# Side-chain changes in a minibinder against tubulin-folding cofactor C

A cysteine, set in a loop just beyond a strand, marked the binding site on the C-CAP/cofactor C-like domain of *Arabidopsis thaliana* tubulin-folding cofactor C. Tyrosines and acidic residues lay nearby.

Target sequence: PPKLVPVRDSPGLRNKHGETLVKSFEGSSIGEFTLSDLDSCQVKLTGTVNALFLHRLKKCSVYTGPVIGSILIDDVEDCVLVLASHQIRIHCARKSDFYLRVRSRPIIEDSNGVRFAPYCLDYKGIDEDLKTAGLEEETNNWANVDDFRW

Starting 87-residue minibinder: MTIIEQIAALLRQFPGAEDFVRELTPKELNFLLRFLKRDGYDGEKPIGIVQQVKKSDGSSKPEFIPFKNIEQFKEFFKTLLEFDAGQ

Here is the predicted structure of the unmutated complex.
């Protein structure tokens, strides 16, 4: 699958160490958001955005409201990722846990030591956000992971 | 039926669930009930995770592994509760 390189000045949280980072997309027109080069961070994103990119995360926990289109993940290790989207693609993940709500079957490649679990978050507006993203109905796709590739 | 009784019924596959549920705050109870209902857990549907299992031929395959007890469920659910813990 293709690797995505984040647009250099796109909205995002980058180059953080040991921080708790909170962002609400409510009332925002942000289309895409990027998390890159984060180490030992806790990230809490509420509201919706059209795409989310995770790139080079280590020892992070990430909690997101529903992403309308896709979440693309590259190079994560020792992470806990609580994510919801229509499509979720995971490349080069190690020793990481994914709590997913997803419309299609997740795709994972070049990963090891990963686990998948169901998603749930409780913030004001979560039910509306799930509706906006078309994720109201539980599909069990979090458990229908496509083949791992070495 | 109280919220605790409702949740205990939905977690009846795990002995000791009522003791766990009685330790939760009202906010946590509402969250747990929302999780169980939203994902269709009715006391019979297994709750668990999927993890990679390496086969003898060197390939890997995801497999569903039901939680064996309430302690495993608590560990899983604690992660979801951590969303609020630092606020």
């Amino acid at each position: 699958p293709p690797k995505l390189v984040p647009v250099r000045d796109s909205p995002g949280l980058r180059n953080k160490h040991g921080e708790t980072l909170v962002k609400s997309f409510e009332g925002s027109s942000i289309g895409e958001f990027t998390l890159s080069d984060l180490d030992s961070c806790q990230v809490k994103l509420t509201g919706t955005v059209n795409a989310l990119f995770l790139h080079r995360l280590k020892k992070c926990s990430v909690y997101t409201g529903p992403v309308i289109g896709s979440i693309l993940i590259d190079d994560v290790e020792d992470c806990v990722l609580v994510l919801a989207s229509h499509q979720i693609r995971i490349h080069c993940a190690r020793k990481s846990d994914f709590y997913l709500r997803v419309r299609s079957r997740p795709i994972i490649e070049d990963s090891n030591g990963v686990r998948f679990a169901p998603y749930c978050l409780d913030y004001k507006g979560i039910d509306e956000d799930l509706k906006t993203a078309g994720l109201e109905e539980e599909t069990n796709n979090w458990a229908n992971v496509d083949d791992f590739r070495w | 039926m109280t919220i605790i009784e409702q949740i205990a019924a939905l977690l009846r596959q795990f002995p000791g669930a009522e003791d766990f549920v009685r330790e939760l705050t009202p906010k946590e109870l509402n969250f747990l009930l929302r999780f169980l209902k939203r994902d269709g857990y009715d006391g019979e549907k297994p709750i668990g995770i999927v993890q990679q299992v390496k086969k003898s031929d060197g390939s890997s395959k995801p497999e569903f592994i039901p939680f064996k007890n309430i302690e495993q469920f608590k560990e899983f659910f604690k992660t979801l509760l951590e969303f609020d813990a630092g606020q």

The binder's third and fourth helices met the surface around target Cys120, while its first strand paired with the backbone of target Phe116. All structures and outcomes were computed, and none was tested by experiment. Each variant was compared with the parent sequence, meaning the best binder up to that point.

## Variant 1

Changing phenylalanine 31 to leucine and glutamate 82 to lysine left predicted binding about level. On the third helix, Leu31 kept the ring's contacts with target Cys120, Leu121 and Asp122, suggesting that an aliphatic side chain could serve there. Binder position 82 remained peripheral. Neither change was kept.

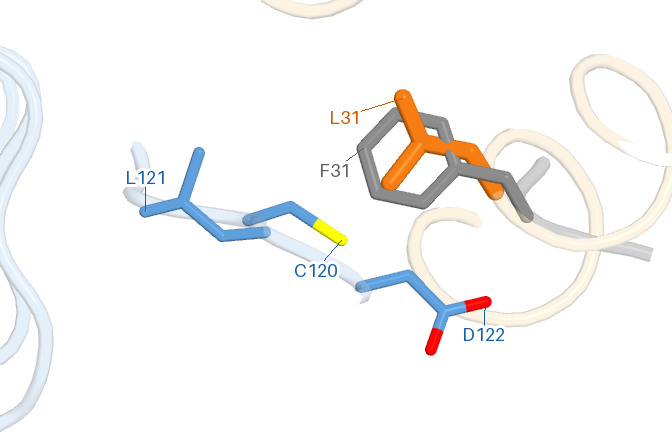
Phenylalanine 31 (gray) to leucine (orange), with target Cys120, Leu121 and Asp122 in blue. The close-ups each come from a single predicted structure, whose polar contacts are dashed; the description keeps to bonds found in a majority of the models.

## Variant 2

Aspartate 19 to glutamate with phenylalanine 83 to proline gave a large predicted loss. Binder position 19 lay outside the interface, but Phe83, on the fourth helix, had nestled among target Lys44, Thr46, Tyr63, Leu121 and Tyr123. Proline reached only Gln42 and Tyr63, and the binder shifted. Removing the ring and straining the helix probably both contributed.

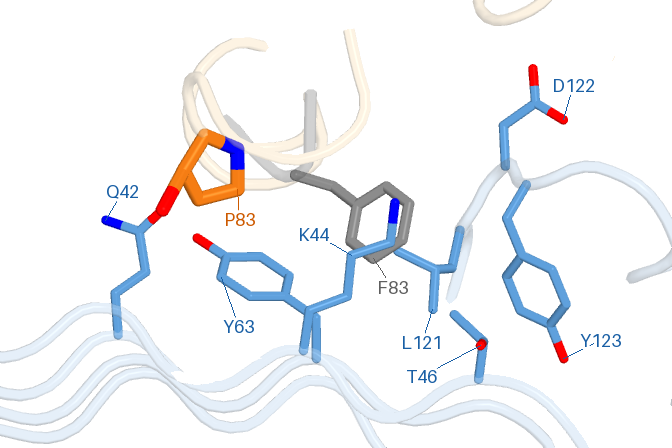
Phenylalanine 83 to proline, with target Lys44, Tyr63, Leu121 and Tyr123.

## Variant 3

A large predicted loss followed arginine 34 to lysine and threonine 79 to tryptophan. Lys34 kept the salt bridge to target Asp122 and added another to Asp127. Trp79, however, gave up threonine's hydrogen bonds to target Tyr63 and Tyr99 and only grazed the latter. Its ring was probably too bulky for that spot on the fourth helix.

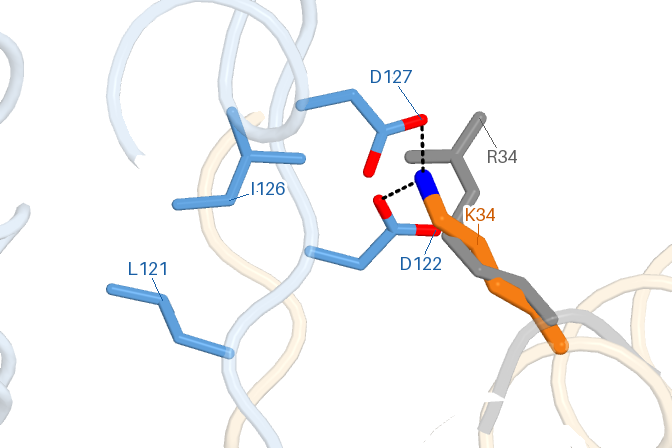
Arginine 34 to lysine, near target Asp122 and Asp127.

## Variant 4

Glutamine 52 to leucine and phenylalanine 76 to methionine produced a predicted gain. On the first strand, Gln52 had scarcely reached target Val114, whereas Leu52 packed against Ile108 and Val114 and formed a backbone hydrogen bond with the latter. Met76 retained target Tyr99 and Ala117 but lost Pro118. Leucine's fit to a nonpolar patch offered the likelier explanation, although neither change was tested alone. Both entered the parent sequence.

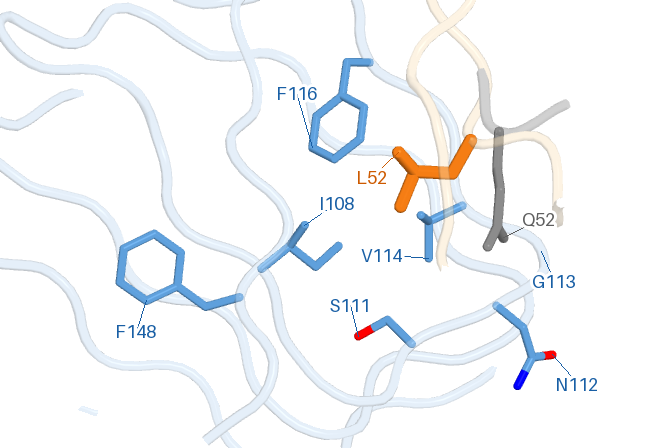
Glutamine 52 to leucine, with target Ile108, Val114 and Phe116.

## Variant 5

Valine 50 to isoleucine together with proline 62 to valine brought a predicted loss. Ile50 preserved the backbone pairing with target Phe116 and the packing against Trp142 and Ala143, and binder position 62 still only brushed target Val145. Binder Gln51 and Leu80 lost some packing, but the contacts offered no clear cause.

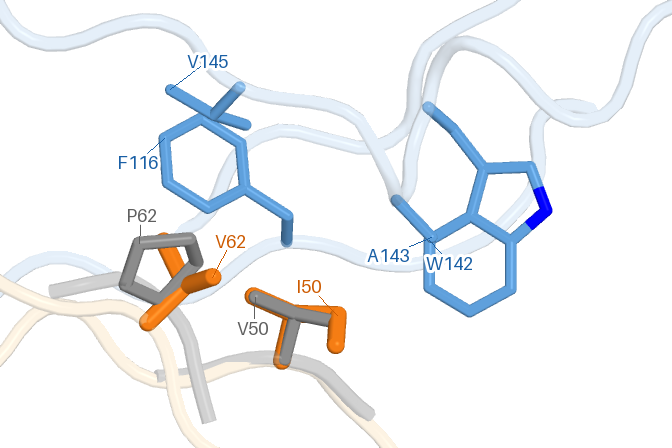
Valine 50 to isoleucine and proline 62 to valine, with target Phe116, Trp142, Ala143 and Val145.

## Variant 6

Combining valine 50 to leucine, leucine 80 to methionine and phenylalanine 83 to isoleucine led to a predicted loss. Leu50 traded target Trp142 for Val145, and Met80 lost target Val82 and Tyr99. As the binder shifted, Ile83 moved toward those same residues, leaving target Lys44, Thr46, Leu121 and Tyr123. Poorer seating of the fourth helix was a plausible cause.

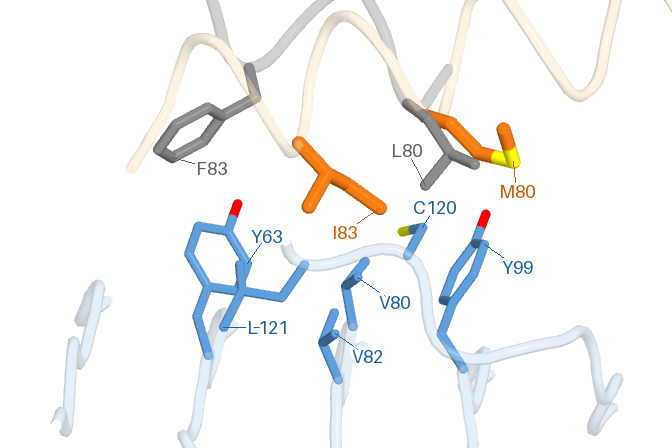
Phenylalanine 83 to isoleucine and leucine 80 to methionine near target Tyr63, Val82 and Tyr99, with the earlier binder overlaid on the new pose.

## Variant 7

Lysine 45 to histidine, leucine 80 to phenylalanine and phenylalanine 83 to aspartate resulted in a large predicted loss. The binder could not be placed reliably, so its new contacts were unknown. Its Lys45 had been peripheral, while Leu80 and Phe83 had covered largely nonpolar target surface, where added bulk and charge together may have been disruptive.

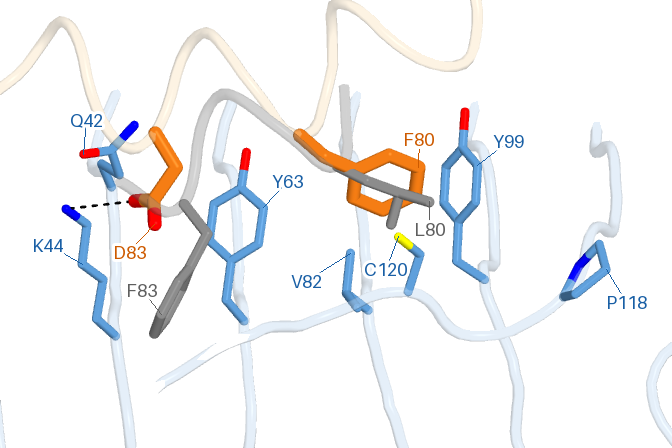
Phenylalanine 83 to aspartate and leucine 80 to phenylalanine, with target Tyr63, Val82, Tyr99 and Cys120.

## Variant 8

The variant with phenylalanine 31 to valine and aspartate 84 to tyrosine showed a predicted loss. Val31 lost target Leu121 and only skimmed Cys120 and Asp122, apparently being too short to span a gap that leucine had filled. New hydrogen bonds from binder Tyr84 and Lys27 to the backbone of target Asp122 did not compensate.

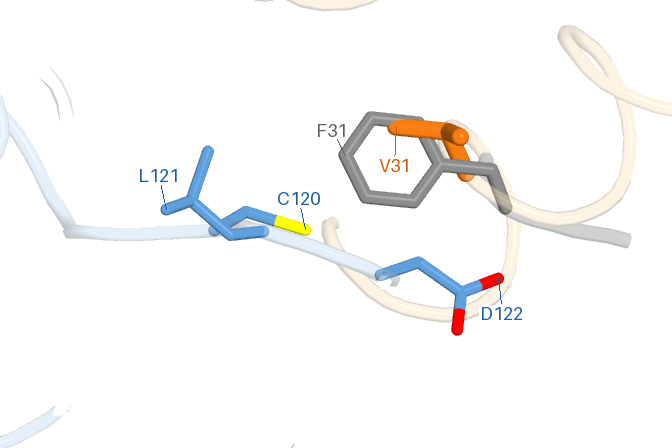
Phenylalanine 31 to valine, beside target Cys120, Leu121 and Asp122.

## Variant 9

Phenylalanine 35 to arginine with methionine 76 to phenylalanine caused a large predicted loss. On the third helix, Phe35 had covered target Pro118 and Cys120. Arg35 left the proline and, despite a salt bridge to target Glu138, brought positive charge close to target Arg101. That exchange probably mattered more than Phe76, which regained its original contacts.

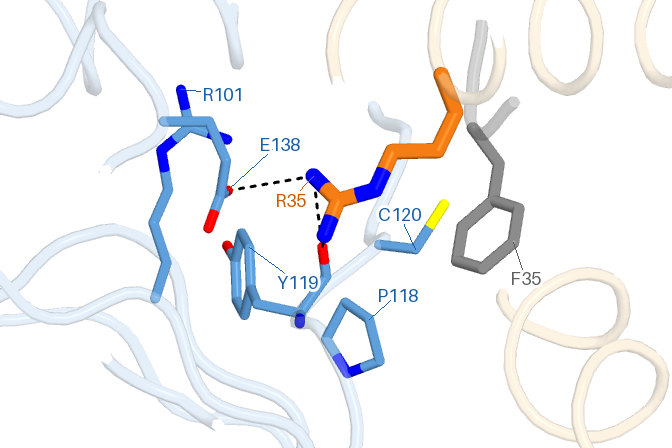
Phenylalanine 35 to arginine, with target Arg101, Pro118, Cys120 and Glu138.

## Variant 10

Arginine 34 to lysine and serine 59 to asparagine made little predicted difference. Lys34 formed salt bridges with target Asp122 and Asp127, and Asn59 hydrogen-bonded to target Arg149. Either positive side chain seemed adequate at position 34, which pointed to tryptophan as the problem in variant 3. The parent sequence stood.

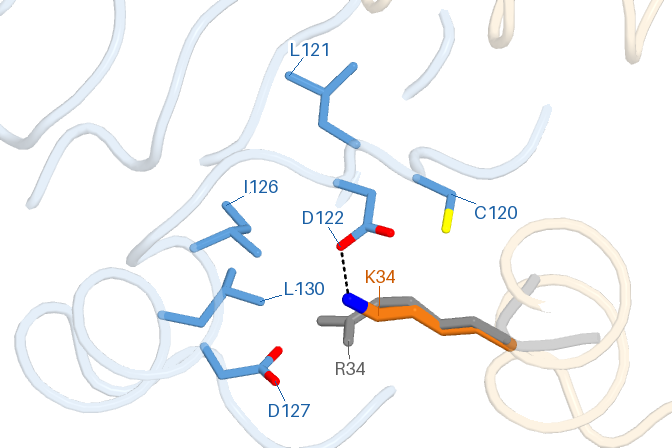
Arginine 34 to lysine, with target Cys120, Asp122 and Asp127.

## Variant 11

Glutamine 51 to aspartate and threonine 79 to valine yielded a slight predicted gain. Asp51 drew away from target Arg115. Val79 lost the hydrogen bond to target Tyr99 but still rested against its ring and kept a backbone hydrogen bond to target Tyr63. Threonine's compact shape therefore seemed more important than its hydroxyl. Both changes were carried forward, their separate contributions unresolved.

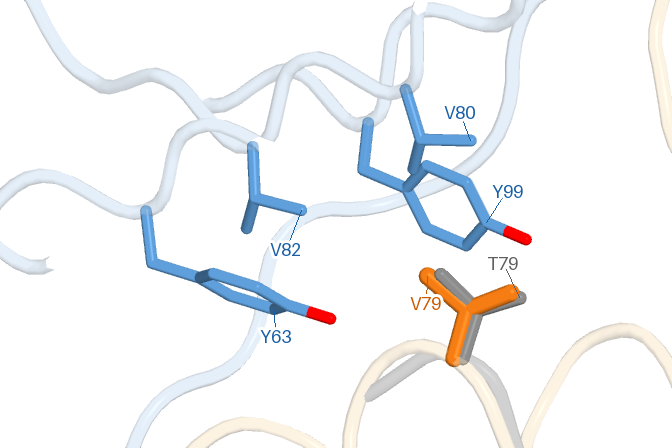
Threonine 79 to valine, with target Tyr63, Val80, Val82 and Tyr99.

## Variant 12

With phenylalanine 31 to lysine and phenylalanine 83 to proline, the predicted loss was large. Lys31 touched only target Asp122, and Pro83 only target Tyr63. Both positions thus released target Leu121, consistent with weakened nonpolar packing by both helices.

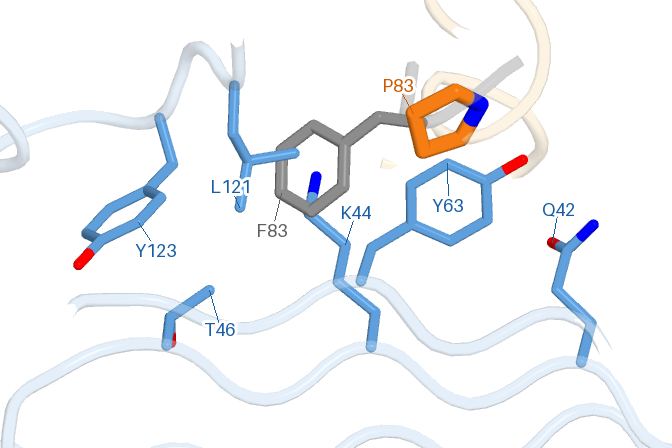
Phenylalanine 83 to proline, near target Lys44, Thr46, Tyr63 and Tyr123.

## Variant 13

Valine 50 to tyrosine and phenylalanine 83 to methionine gave a predicted loss. Tyr50 preserved the strand pairing and added contact with target Trp142. Met83 retained most of the ring's neighbours but lost target Thr46 and the backbone hydrogen bond to Lys44. A flexible chain may have filled this pocket less well, although the tyrosine could also have contributed.

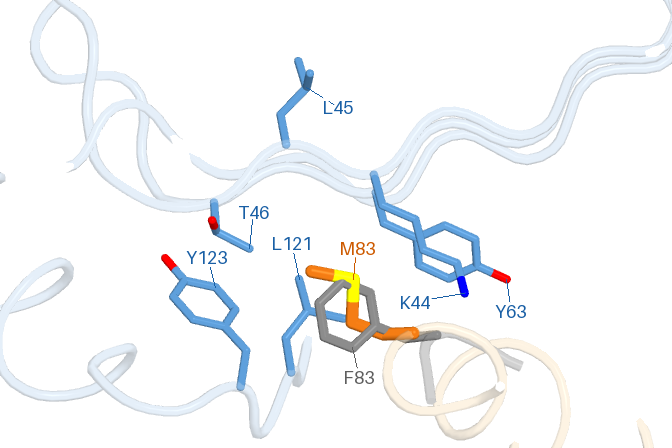
Phenylalanine 83 to methionine, with target Lys44, Thr46, Tyr63 and Leu121.

## Variant 14

Together, phenylalanine 31 to valine, leucine 52 to tyrosine and leucine 80 to methionine produced a predicted loss. Tyr52 spread over more of the target and hydrogen-bonded to its Asp147. Meanwhile, Val31 lost target Cys120 and Leu121, and Met80 lost target Val82 and Tyr99. Thinner helix packing probably outweighed any benefit on the strand.

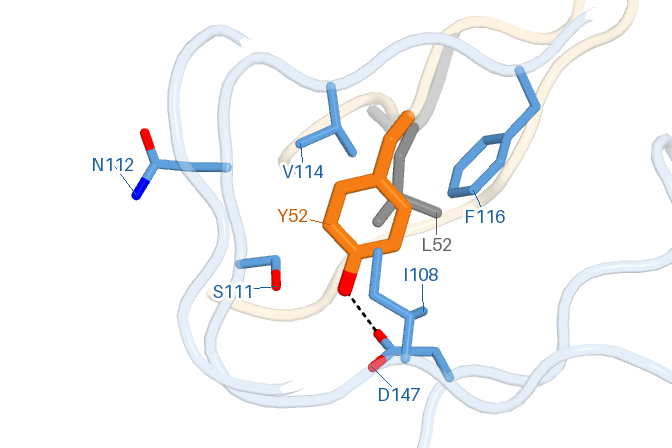
Leucine 52 to tyrosine, with target Ile108, Val114, Phe116 and Asp147.

## Variant 15

Changing valine 50 to leucine and valine 79 to glutamate led to a predicted loss. Leu50 kept valine's contacts and reached target Val145. Glu79 held the backbone hydrogen bond to target Tyr63 but lay against target Val80 and Tyr99, where partly burying a charge was probably costly.

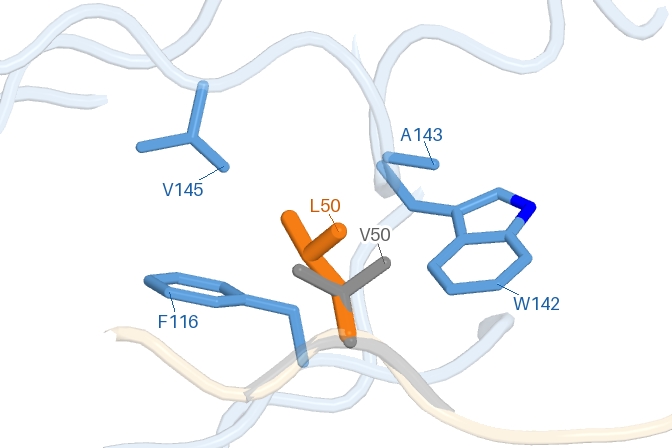
Valine 50 to leucine, with target Phe116, Ala143 and Val145.

## Variant 16

Valine 50 to leucine with aspartate 84 to lysine was predicted to be roughly neutral. Leu50 again reached target Val145, while Lys84 stayed at the rim of the interface. Leucine thus appeared tolerated, implicating glutamate in the preceding variant. Neither change was adopted here.

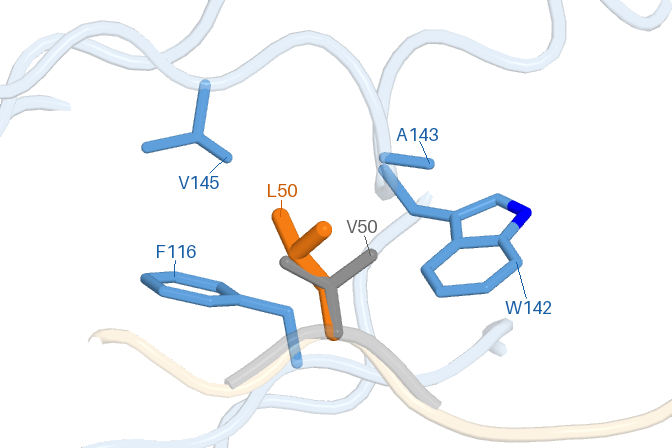
Valine 50 to leucine, near target Phe116, Trp142 and Val145.

## Variant 17

Phenylalanine 31 to glutamate and phenylalanine 83 to serine brought a large predicted loss. Glu31 replaced nonpolar packing with a negative charge beside target Asp122, a likely repulsion. Ser83 hydrogen-bonded to the backbone of target Cys120 but no longer reached Lys44, Thr46 or Tyr123.

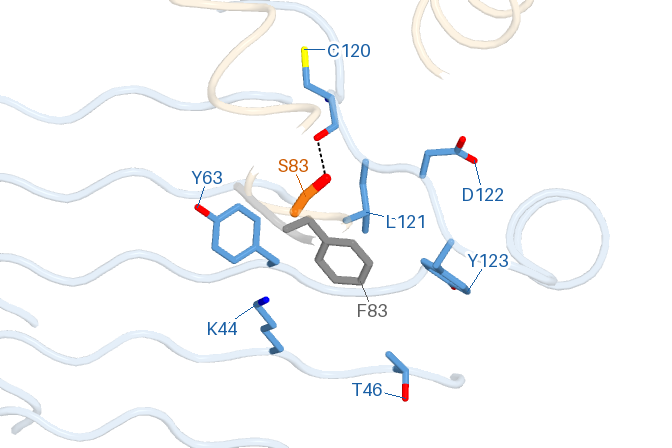
Phenylalanine 83 to serine, with target Lys44, Tyr63, Cys120 and Tyr123.

## Variant 18

For arginine 34 to lysine with phenylalanine 83 to aspartate, the outcome was a predicted loss. Lys34 paired with target Asp122 and Asp127, as in the neutral variant 10, making Asp83 the likelier cause. It kept the backbone hydrogen bond to target Lys44, but its packing shrank to Tyr63 and Leu121.

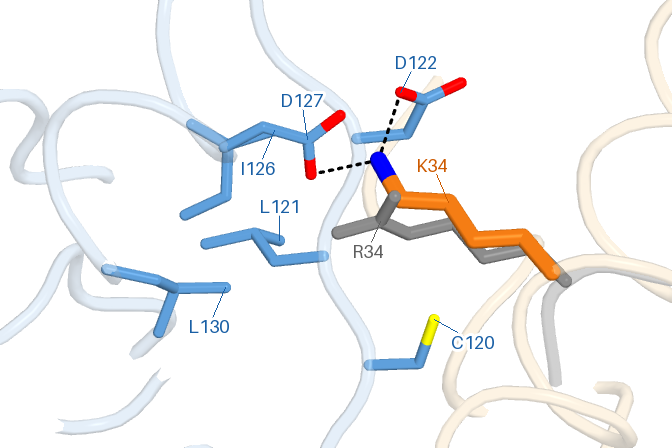
Arginine 34 to lysine, beside target Cys120, Asp122 and Asp127.

## Variant 19

Aspartate 39 to asparagine, valine 50 to leucine and lysine 55 to asparagine gave a slight predicted gain. On the third helix, Asp39 had lain against target Glu138, another acid. Neutral Asn39 instead met target Pro118 and hydrogen-bonded to the backbone of Tyr119. Leu50 added target Val145, and binder position 55 made no lasting contact. Relief of charge repulsion was a plausible explanation, though it was not isolated. All three changes were kept.

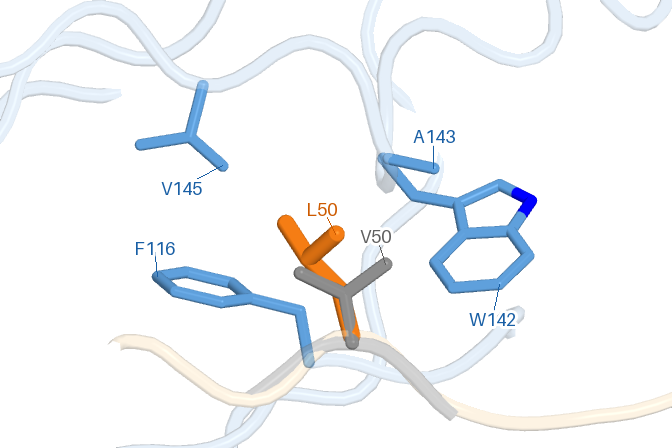
Valine 50 to leucine, with target Phe116, Trp142, Ala143 and Val145.

## The final design and the target's preferences

Variant 19 was the best overall, with a large predicted gain over the start. It carried the new residues Asn39, Leu50, Asp51, Leu52, Asn55, Met76 and Val79.

Final sequence: MTIIEQIAALLRQFPGAEDFVRELTPKELNFLLRFLKRNGYDGEKPIGILDLVKNSDGSSKPEFIPFKNIEQFKEMFKVLLEFDAGQ

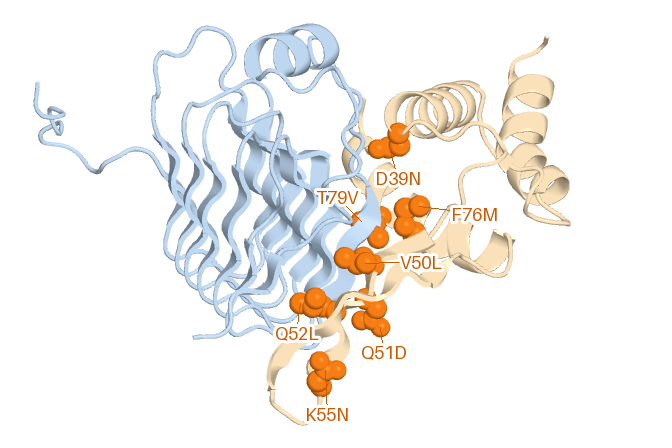
The final complex, with the target pale blue, the binder pale orange and side chains differing from the start as orange spheres.

The predictions favored nonpolar helix faces around target Cys120. Binder Phe83 filled the pocket lined by target Tyr63, Leu121 and Tyr123, and every variant replacing it fared worse, though always alongside other changes. The preferred binders also had phenylalanine at 35, phenylalanine or leucine at 31, leucine at 80 and compact valine or threonine at 79.

On the binder's first strand, the models favored backbone pairing with target Val114 and Phe116, supported by leucine at 52 and valine or leucine at 50. Arginine or lysine at binder position 34 suited target Asp122 and Asp127, with binder Arg38 also engaging the latter, and a neutral amide appeared suitable at 39.

The predictions argued against charge at binder positions 31, 35, 79 and 83, against valine at 31 and tryptophan at 79, and less clearly against methionine at 80. Extra polar contacts did not rescue variants that had given up the central nonpolar packing.